# Mutating a nanobody against streptococcal GTP cyclohydrolase

A tyrosine near the end of a helix marks this site on Streptococcus GTP cyclohydrolase, with a short loop on one side and an exposed strand edge on the other. Our binder is a nanobody. Every structure and binding outcome here is computed, not measured.

Target sequence: MAFQKTKGRYASFGIATSLPPELIDTFWEIIDHYLKGVFPLNSILTFKIIKNNNYLSYEYFDRKAGTRIVFDYKARFDPFYPETVYIVDNSGIETILLPHELN

Starting nanobody: QVQLQESGGGLVQAGSSLRLACAATGSVSSLSLMGWYRQAPGKQRGMVAIILEAGSTHYADSVKGRFTISRDNAKNTVYLQMNSLKPEDTATYYCHALEGSGYRIPLGAEEYWGQGTQVTVSS

Structure prediction before any mutation:
């Protein structure tokens, strides 16, 4: 299972220039407080940033397990934020990426 | 503001069944996620089974096929049917709940824990 032994956490240049730090940090909070230890996590996690009225939500989806959870957050939605975000665990190096940054 | 009360624990022989119940009381509009966790002495607390208000369920591999989680949303009660119990299932079982509805969890949502109920499975 992935995300069990974290050695380092990073955001790509594309993520760091597309999202404010608060929203980047919130991905890690979701993993640590709501996903890790609850669901078996694949090495690549799929999220979407979606509109919720004037605010945004983080949608987590695992197609293999059929799991869908929407995390509502009180931050203003911006249509220029990336819609799809991947989070990858490579042997404890965990990185938030845009879709075109995923190899 | 929400209180969780577990019941149904006890001492049983291997191969037996038990049914745990956890009732949520207090002033909460809904609980999107309810579940059961367990902790044996010297071990970390681990997920056993969870159920979303929307109906999807998830189980630890060690209990799949033996345990069944269900909920009665009208009573804000979650149940754990534990069949084919093994000595390895011996633990304190804790009820857990998160505010929210359906597939949605507000970040920073209040989480609630019960006080625990002991399940002891003798060989």
């Amino acid at each position: 299972m992935a995300f069990q032994k974290t050695k380092g956490r990073y955001a790509s240049f594309g993520i760091a220039t597309s999202l404010p730090p608060e929203l980047i940090d919130t991905f890690w909070e979701i993993i640590d407080h709501y996903l890790k230890g609850v669901f078996p996590l694949n090495s690549i996690l799929t999220f979407k940033i979606i509109k919720n009225n004037n605010y945004l939500s983080y949608e987590y989806f695992d197609r293999k397990a059929g799991t869908r959870i929407v995390f509502d957050y009180k931050a203003r939605f911006d249509p220029f934020y990336p819609e799809t975000v991947y989070i990858v665990d490579n042997s404890g190096i965990e990185t938030i990426l845009l879709p075109h940054e995923l190899n | 503001q929400v209180q969780l009360q577990e019941s149904g624990g006890g001492l049983v022989q291997a191969g037996s069944s038990l049914r745990l119940a956890c009732a949520a009381t207090g002033s909460v509009s809904s609980l999107s996620l309810m579940g059961w966790y367990r902790q044996a002495p010297g071990k970390q607390r681990g997920m056993v089974a969870i159920i979303l208000e929307a109906g999807s369920t998830h189980y630890a591999d060690s209990v799949k096929g033996r345990f069944t989680i269900s909920r009665d949303n009208a009573k804000n009660t979650v149940y754990l049917q534990m069949n084919s119990l093994k000595p390895e299932d011996t633990a304190t079982y804790y009820c857990h709940a998160l505010e929210g509805s359906g597939y949605r969890i507000p970040l920073g949502a209040e989480e609630y824990w019960g006080q625990g109920t002991q399940v002891t499975v003798s060989s």

Numbering is sequential along each chain, without an antibody scheme. That tyrosine is target Y34. The binder's CDR3 runs along the strand from target R68 to D72, while its CDR2 meets the loop at target V38 and F39.

Each step mutates the best binder so far, the working design, and is compared with it. Mutated residues are always the binder's, and the residues they touch are the target's.

Step 1. Does R104K make this nanobody a weaker binder? R104, in CDR3, hydrogen-bonds to S57, rests on V70 and forms a salt bridge with D72. Prediction: yes, far weaker. No reliable pose emerges, and we keep arginine. Lysine preserves the charge, but probably cannot span S57 and D72 as arginine's broad guanidinium group does.

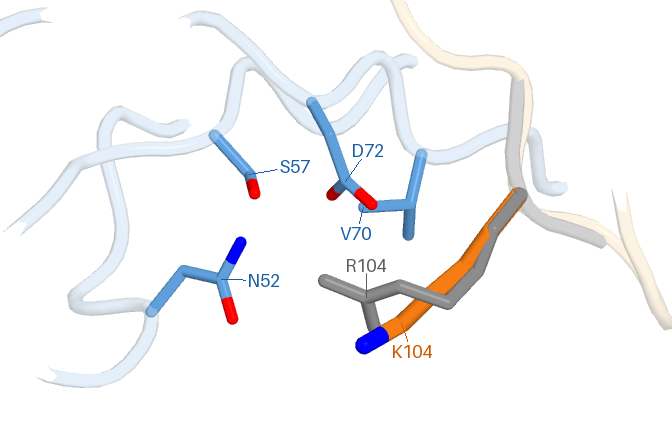
R104K beside target S57, V70 and D72, with the old side chain gray, the new one orange and target residues blue. Each close-up shows one of several predicted models, with close polar atoms joined by dashes; the description keeps to bonds found in a majority of the models.

Step 2. Does I105L make the binder stick better? I105 lies against Y34, I69 and F71, and its backbone pairs with V70 and D72. Prediction: no, binding gets much worse. Leucine keeps the pairing but loses I69. Isoleucine stays, its branching near the backbone perhaps better suited to a strand.

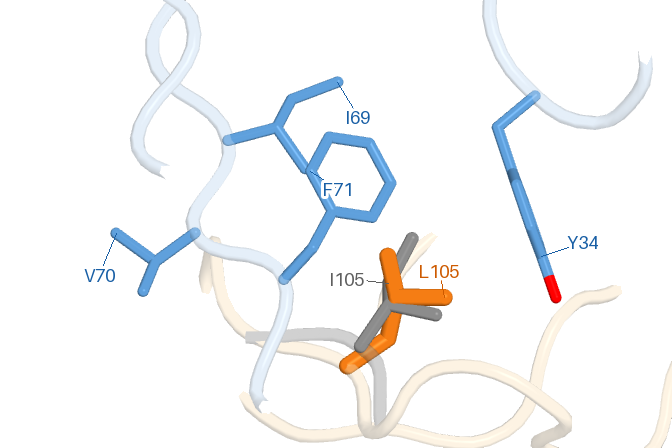
I105L with target Y34, I69, V70 and F71.

Step 3. Do L52F, Y103N and E111D leave binding unchanged? Y103 leans on R68 and pairs with the V70 backbone, while L52 (CDR2) and E111 (CDR3) have no lasting contacts. Prediction: no, binding goes up. All three enter the working design. F52 reaches F39, T67 and I69, N103 adds a hydrogen bond to the R68 backbone, and D111 stays free. Either new foothold could help, but this step cannot separate them.

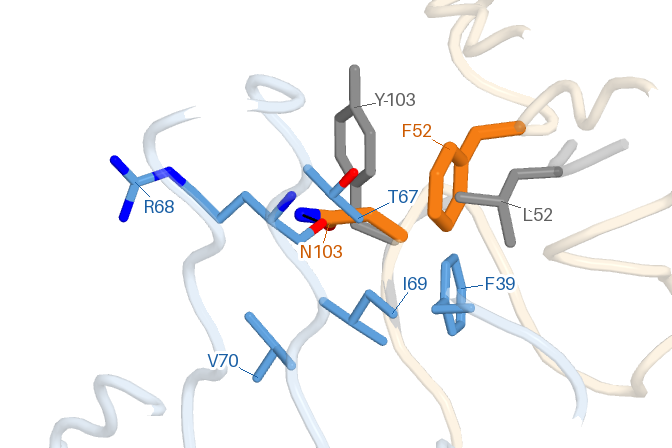
Y103N and L52F with target F39 and T67 through V70.

Step 4. Would L33R strengthen the binder's grip? In the working design, this CDR1 leucine sits against F39. Prediction: yes, it strengthens binding. R33 is carried forward, though it only grazes Y34 and V38. Binder M47 shifts onto V38 and binder H58 settles on F39, so the benefit may be indirect.

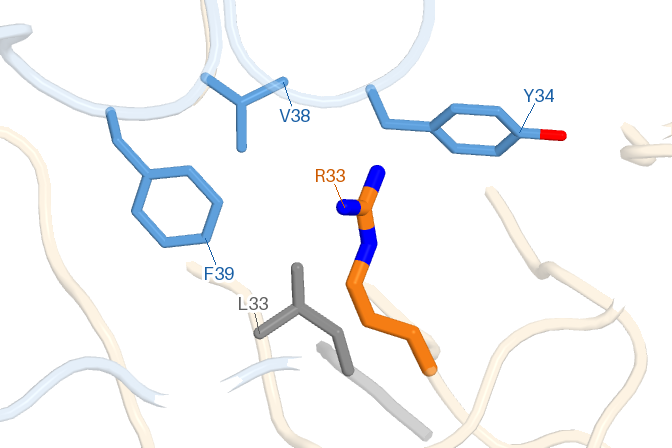
L33R with target Y34, V38 and F39.

Step 5. How do L98V, R104S and I105R alter recognition of the target? L98, in CDR3, touches Y34, R104 links S57 and D72, and I105 contacts Y34 and F71. Prediction: recognition worsens sharply. The model finds no convincing pose, and the set is dropped. Losing the salt bridge and putting a charge among aromatic rings are both plausible causes.

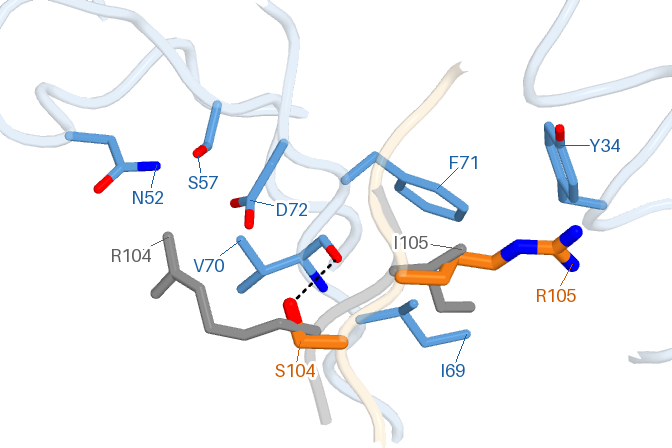
I105R and R104S with target Y34, S57, F71 and D72.

Step 6. Does S56K make this a weaker binder? S56, in CDR2, has no regular partner. Prediction: no, binding is about the same. Lysine hydrogen-bonds to the A65 backbone, but an exposed bond probably gains little over one to water. We keep serine.

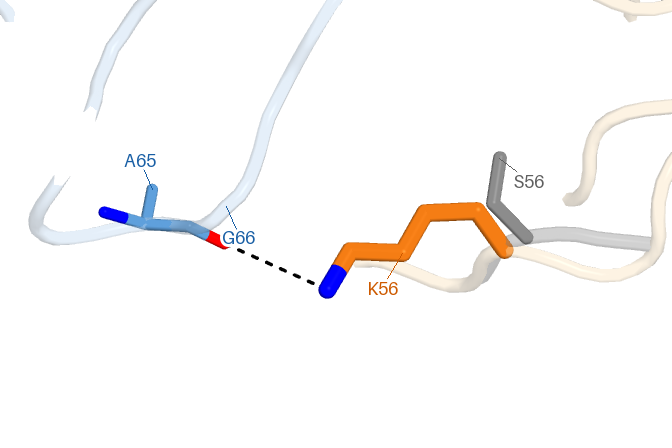
S56K near target A65 and G66.

Step 7. Do N103D, R104D and L107I help the binder stick? N103 bonds to the R68 and V70 backbones, R104 pairs with D72, and L107 nestles among I30, Y34, Y58, F71 and Y73. Prediction: no, binding gets far worse. D103 lets go, I107 loses Y34, and D104 puts a negative charge beside D72. Repulsion is a likely contributor, and none of the three is kept.

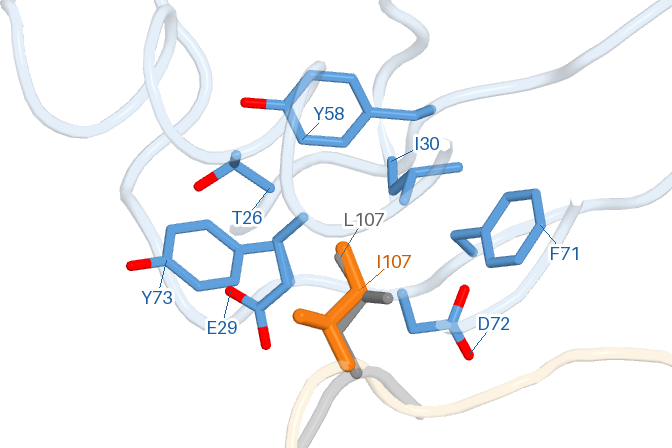
L107I with target T26, I30, Y58, F71 and Y73.

Step 8. Do L98D, R104P and P106N leave binding unchanged? L98 rests on Y34, R104 holds S57 and D72, and P106 only brushes Y34 and D72. Prediction: no, binding drops steeply. With no dependable pose, we discard them. Proline removes the salt bridge and may distort the strand, while aspartate is a poor partner for an aromatic face.

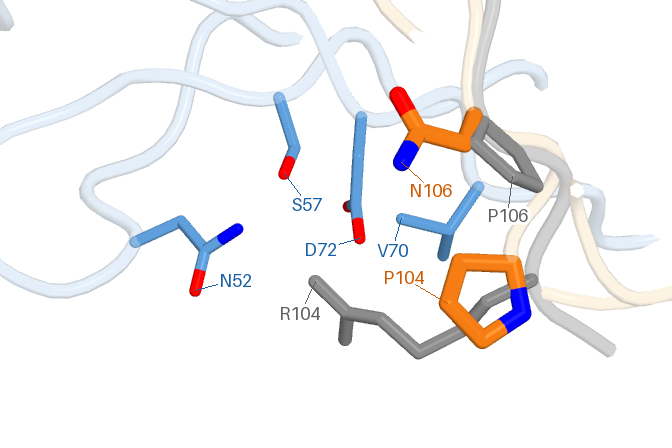
R104P and P106N with target S57, V70 and D72.

Step 9. Would F52L, N103T and D111H tighten the grip? F52 now touches I69, N103 bonds to the strand's backbone, and D111 has no steady partner. Prediction: no, the grip is far weaker. The pose becomes uncertain, and the working design stands. All three positions from step 3 change again, so their roles remain entangled.

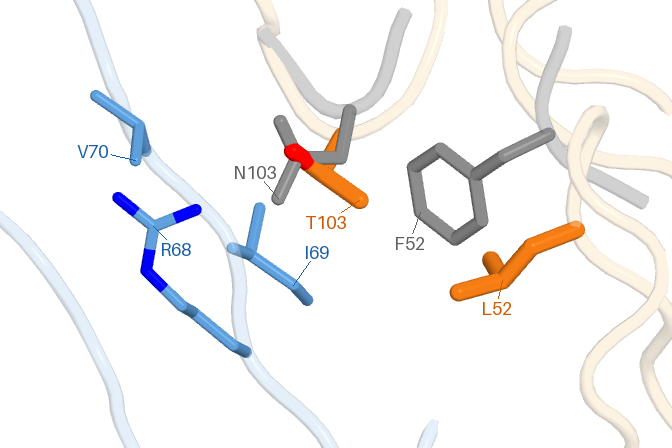
N103T and F52L with target R68, I69 and V70.

Step 10. How do F52G, L107F and G108P alter recognition? F52 meets I69, L107 fills its hydrophobic pocket, and G108 hydrogen-bonds to Y34 through its backbone. Prediction: recognition worsens greatly. G52 loses contact, F107 trades Y58 and F71 for T26 and E29, and P108, lacking an amide hydrogen, loses the bond. Any of these could matter, and all are dropped.

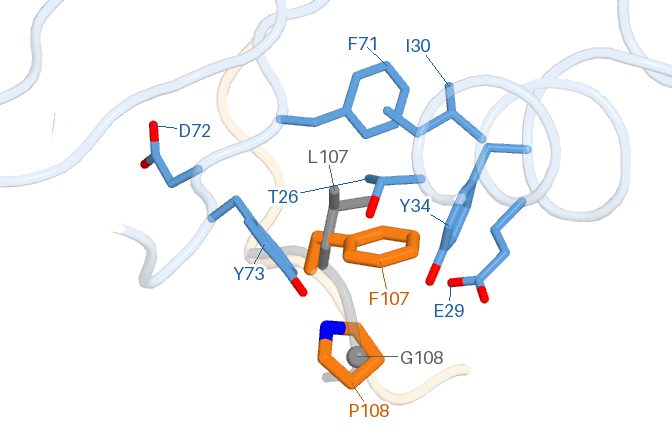
L107F and G108P with target E29, I30, Y34, F71 and Y73.

Step 11. Does A54V weaken the binder? A54, in CDR2, makes no persistent contact. Prediction: no, binding is essentially unchanged. Valine also stays clear of the target, which probably explains the indifference. Alanine remains.

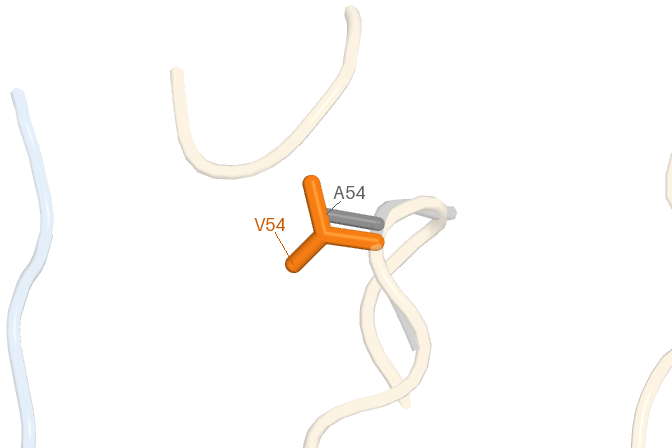
A54V, with no target residue close enough to draw.

Step 12. Does F52S make the binder stick better? The F52 ring lies against I69. Prediction: no, binding gets much worse. Serine makes no stable contact, so we keep phenylalanine. This lone mutation suggests that hydrophobic bulk matters here.

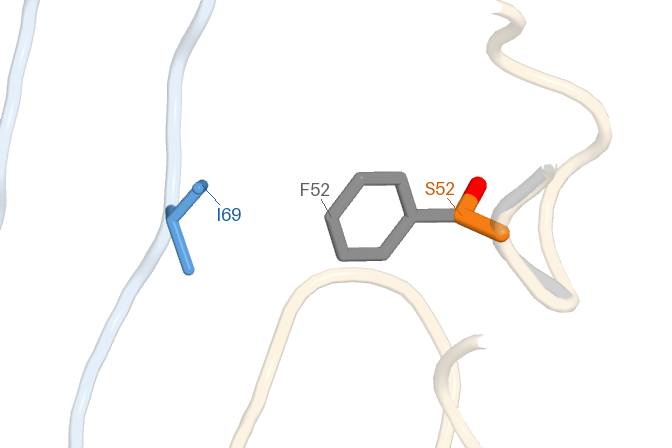
F52S beside target I69.

Step 13. Does L98I leave binding unchanged? L98 presses against Y34. Prediction: yes, roughly unchanged. Isoleucine only skims the ring, suggesting that this contact tolerates a looser hydrophobic fit. Leucine stays.

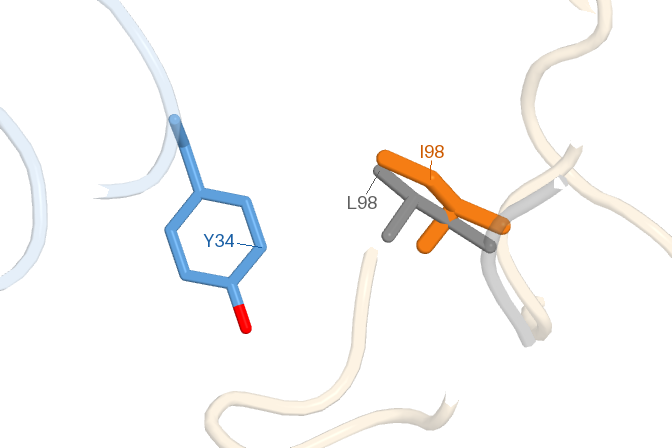
L98I beside target Y34.

Step 14. Would L107Y strengthen the grip? L107 is surrounded by I30, Y34, Y58, F71 and Y73. Prediction: no, it weakens the grip greatly. Tyrosine gains a hydrogen bond to E29 and keeps the backbone pairing with D72, but of that pocket it retains only Y73. The ring seems too large to fit, so leucine remains.

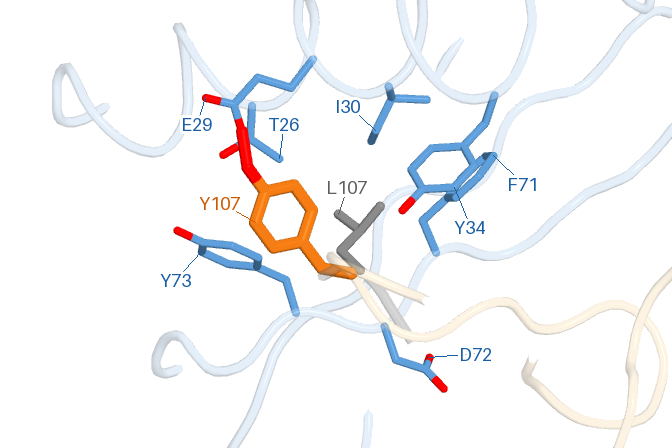
L107Y with target E29, I30, Y34, F71 and Y73.

Step 15. How do H58D, N103Q and I105Y alter recognition? Binder H58 touches F39 and T67, N103 bonds to the R68 and V70 backbones, and I105 meets Y34 and F71. Prediction: recognition is far worse. Y105 keeps its neighbors and adds I69, but Q103 loses the R68 bond and D58 leaves F39 and T67. Binder M47, I50 and F52 lose contacts too, hinting that this whole flank loosens. We keep none of the three.

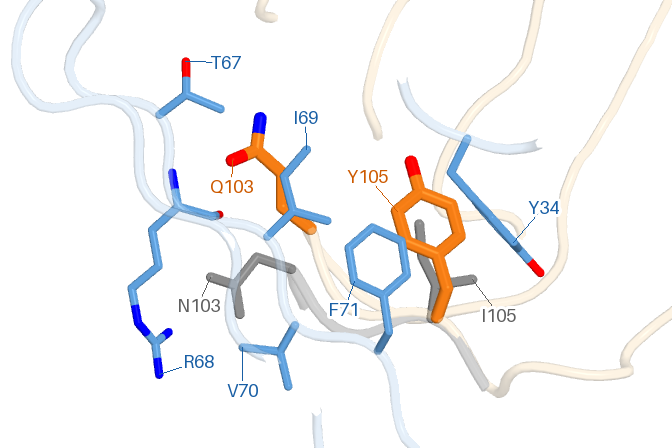
I105Y and N103Q with target Y34, R68, I69 and F71.

Step 16. Do I105Y, L107F and G108Y make this a weaker binder? I105 and L107 both contact Y34 and F71, and the G108 backbone bonds to Y34. Prediction: yes, far weaker. No trustworthy pose appears, and the working design stands. Three added rings probably overcrowd an already aromatic surface.

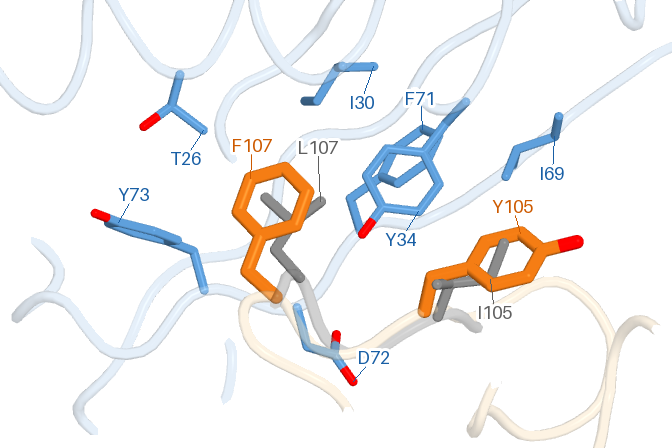
L107F and I105Y with target I30, Y34, F71 and Y73.

Step 17. Does P106H make the binder stick better? P106 makes only glancing contact with Y34 and D72. Prediction: yes, it improves binding greatly. H106 joins the working design, yet its own contacts are just as faint and do not explain the gain. Binder R33 now bonds to the Y34 backbone and rests on V38, and I105 regains I69. Replacing the rigid proline may let CDR3 settle better.

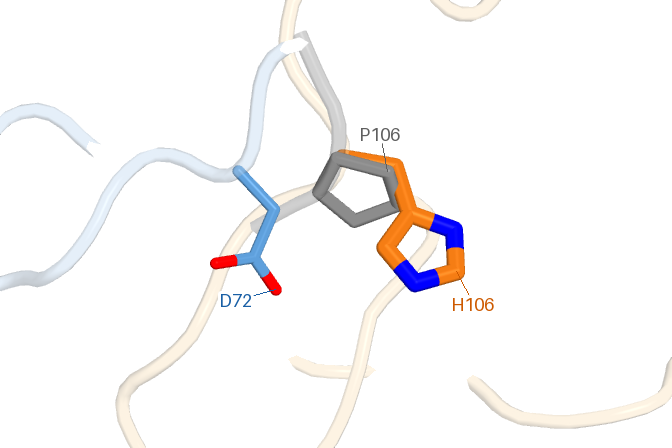
P106H beside target D72.

Step 18. Do R33L, N103Y and L107P leave binding unchanged? R33 holds Y34 and V38, N103 bonds to the R68 and V70 backbones, and L107 fills its pocket, now touching T26 too. Prediction: no, binding falls sharply. L33 returns to F39, Y103 loses the R68 bond, and P107 gives up both the pocket and the backbone pairing with D72. The emptied pocket is a likely contributor, and the set is dropped.

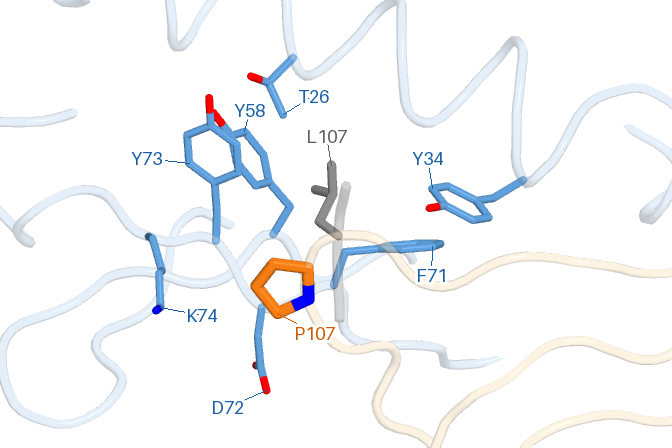
L107P with target T26, Y34, Y58, F71, D72 and Y73.

The best design overall comes from step 17 and carries L33R, L52F, Y103N, P106H and E111D. It has a confidently modelled interface and is predicted to bind far better than the start.

Final nanobody: QVQLQESGGGLVQAGSSLRLACAATGSVSSLSRMGWYRQAPGKQRGMVAIIFEAGSTHYADSVKGRFTISRDNAKNTVYLQMNSLKPEDTATYYCHALEGSGNRIHLGAEDYWGQGTQVTVSS

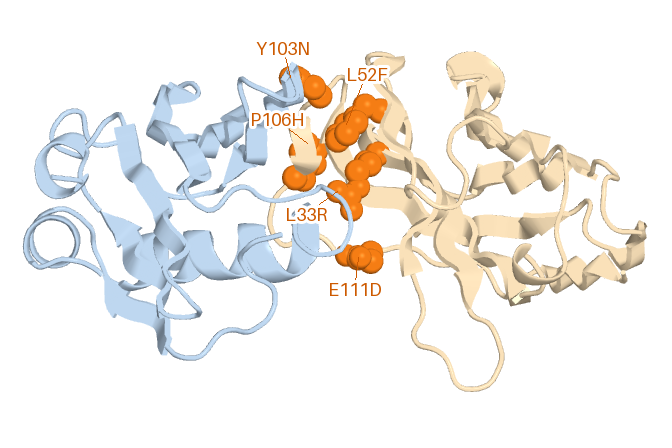
The final complex, with the target pale blue, the binder pale orange and side chains that differ from the start as orange spheres.

So what does this target want? The predictions favor a CDR3 that pairs with the backbone of target V70 and D72, carrying closely fitted side chains. That means arginine at binder 104 for target S57 and D72, isoleucine at 105 for target Y34, I69 and F71, and leucine at 107 for the pocket between helix and sheet. Histidine is preferred to proline at 106. Asparagine at 103 and glycine at 108 add hydrogen bonds, though neither is tested alone.

On the flank, the predictions favor phenylalanine at binder 52 against target F39 and I69, and arginine at 33 beside target Y34 and V38. Binder 98 accepts leucine or isoleucine, and the mutations at 54 and 56 make little difference. They disfavor a small polar residue at 52, a bulky ring at 107, and even the seemingly mild swaps to lysine at 104 and leucine at 105.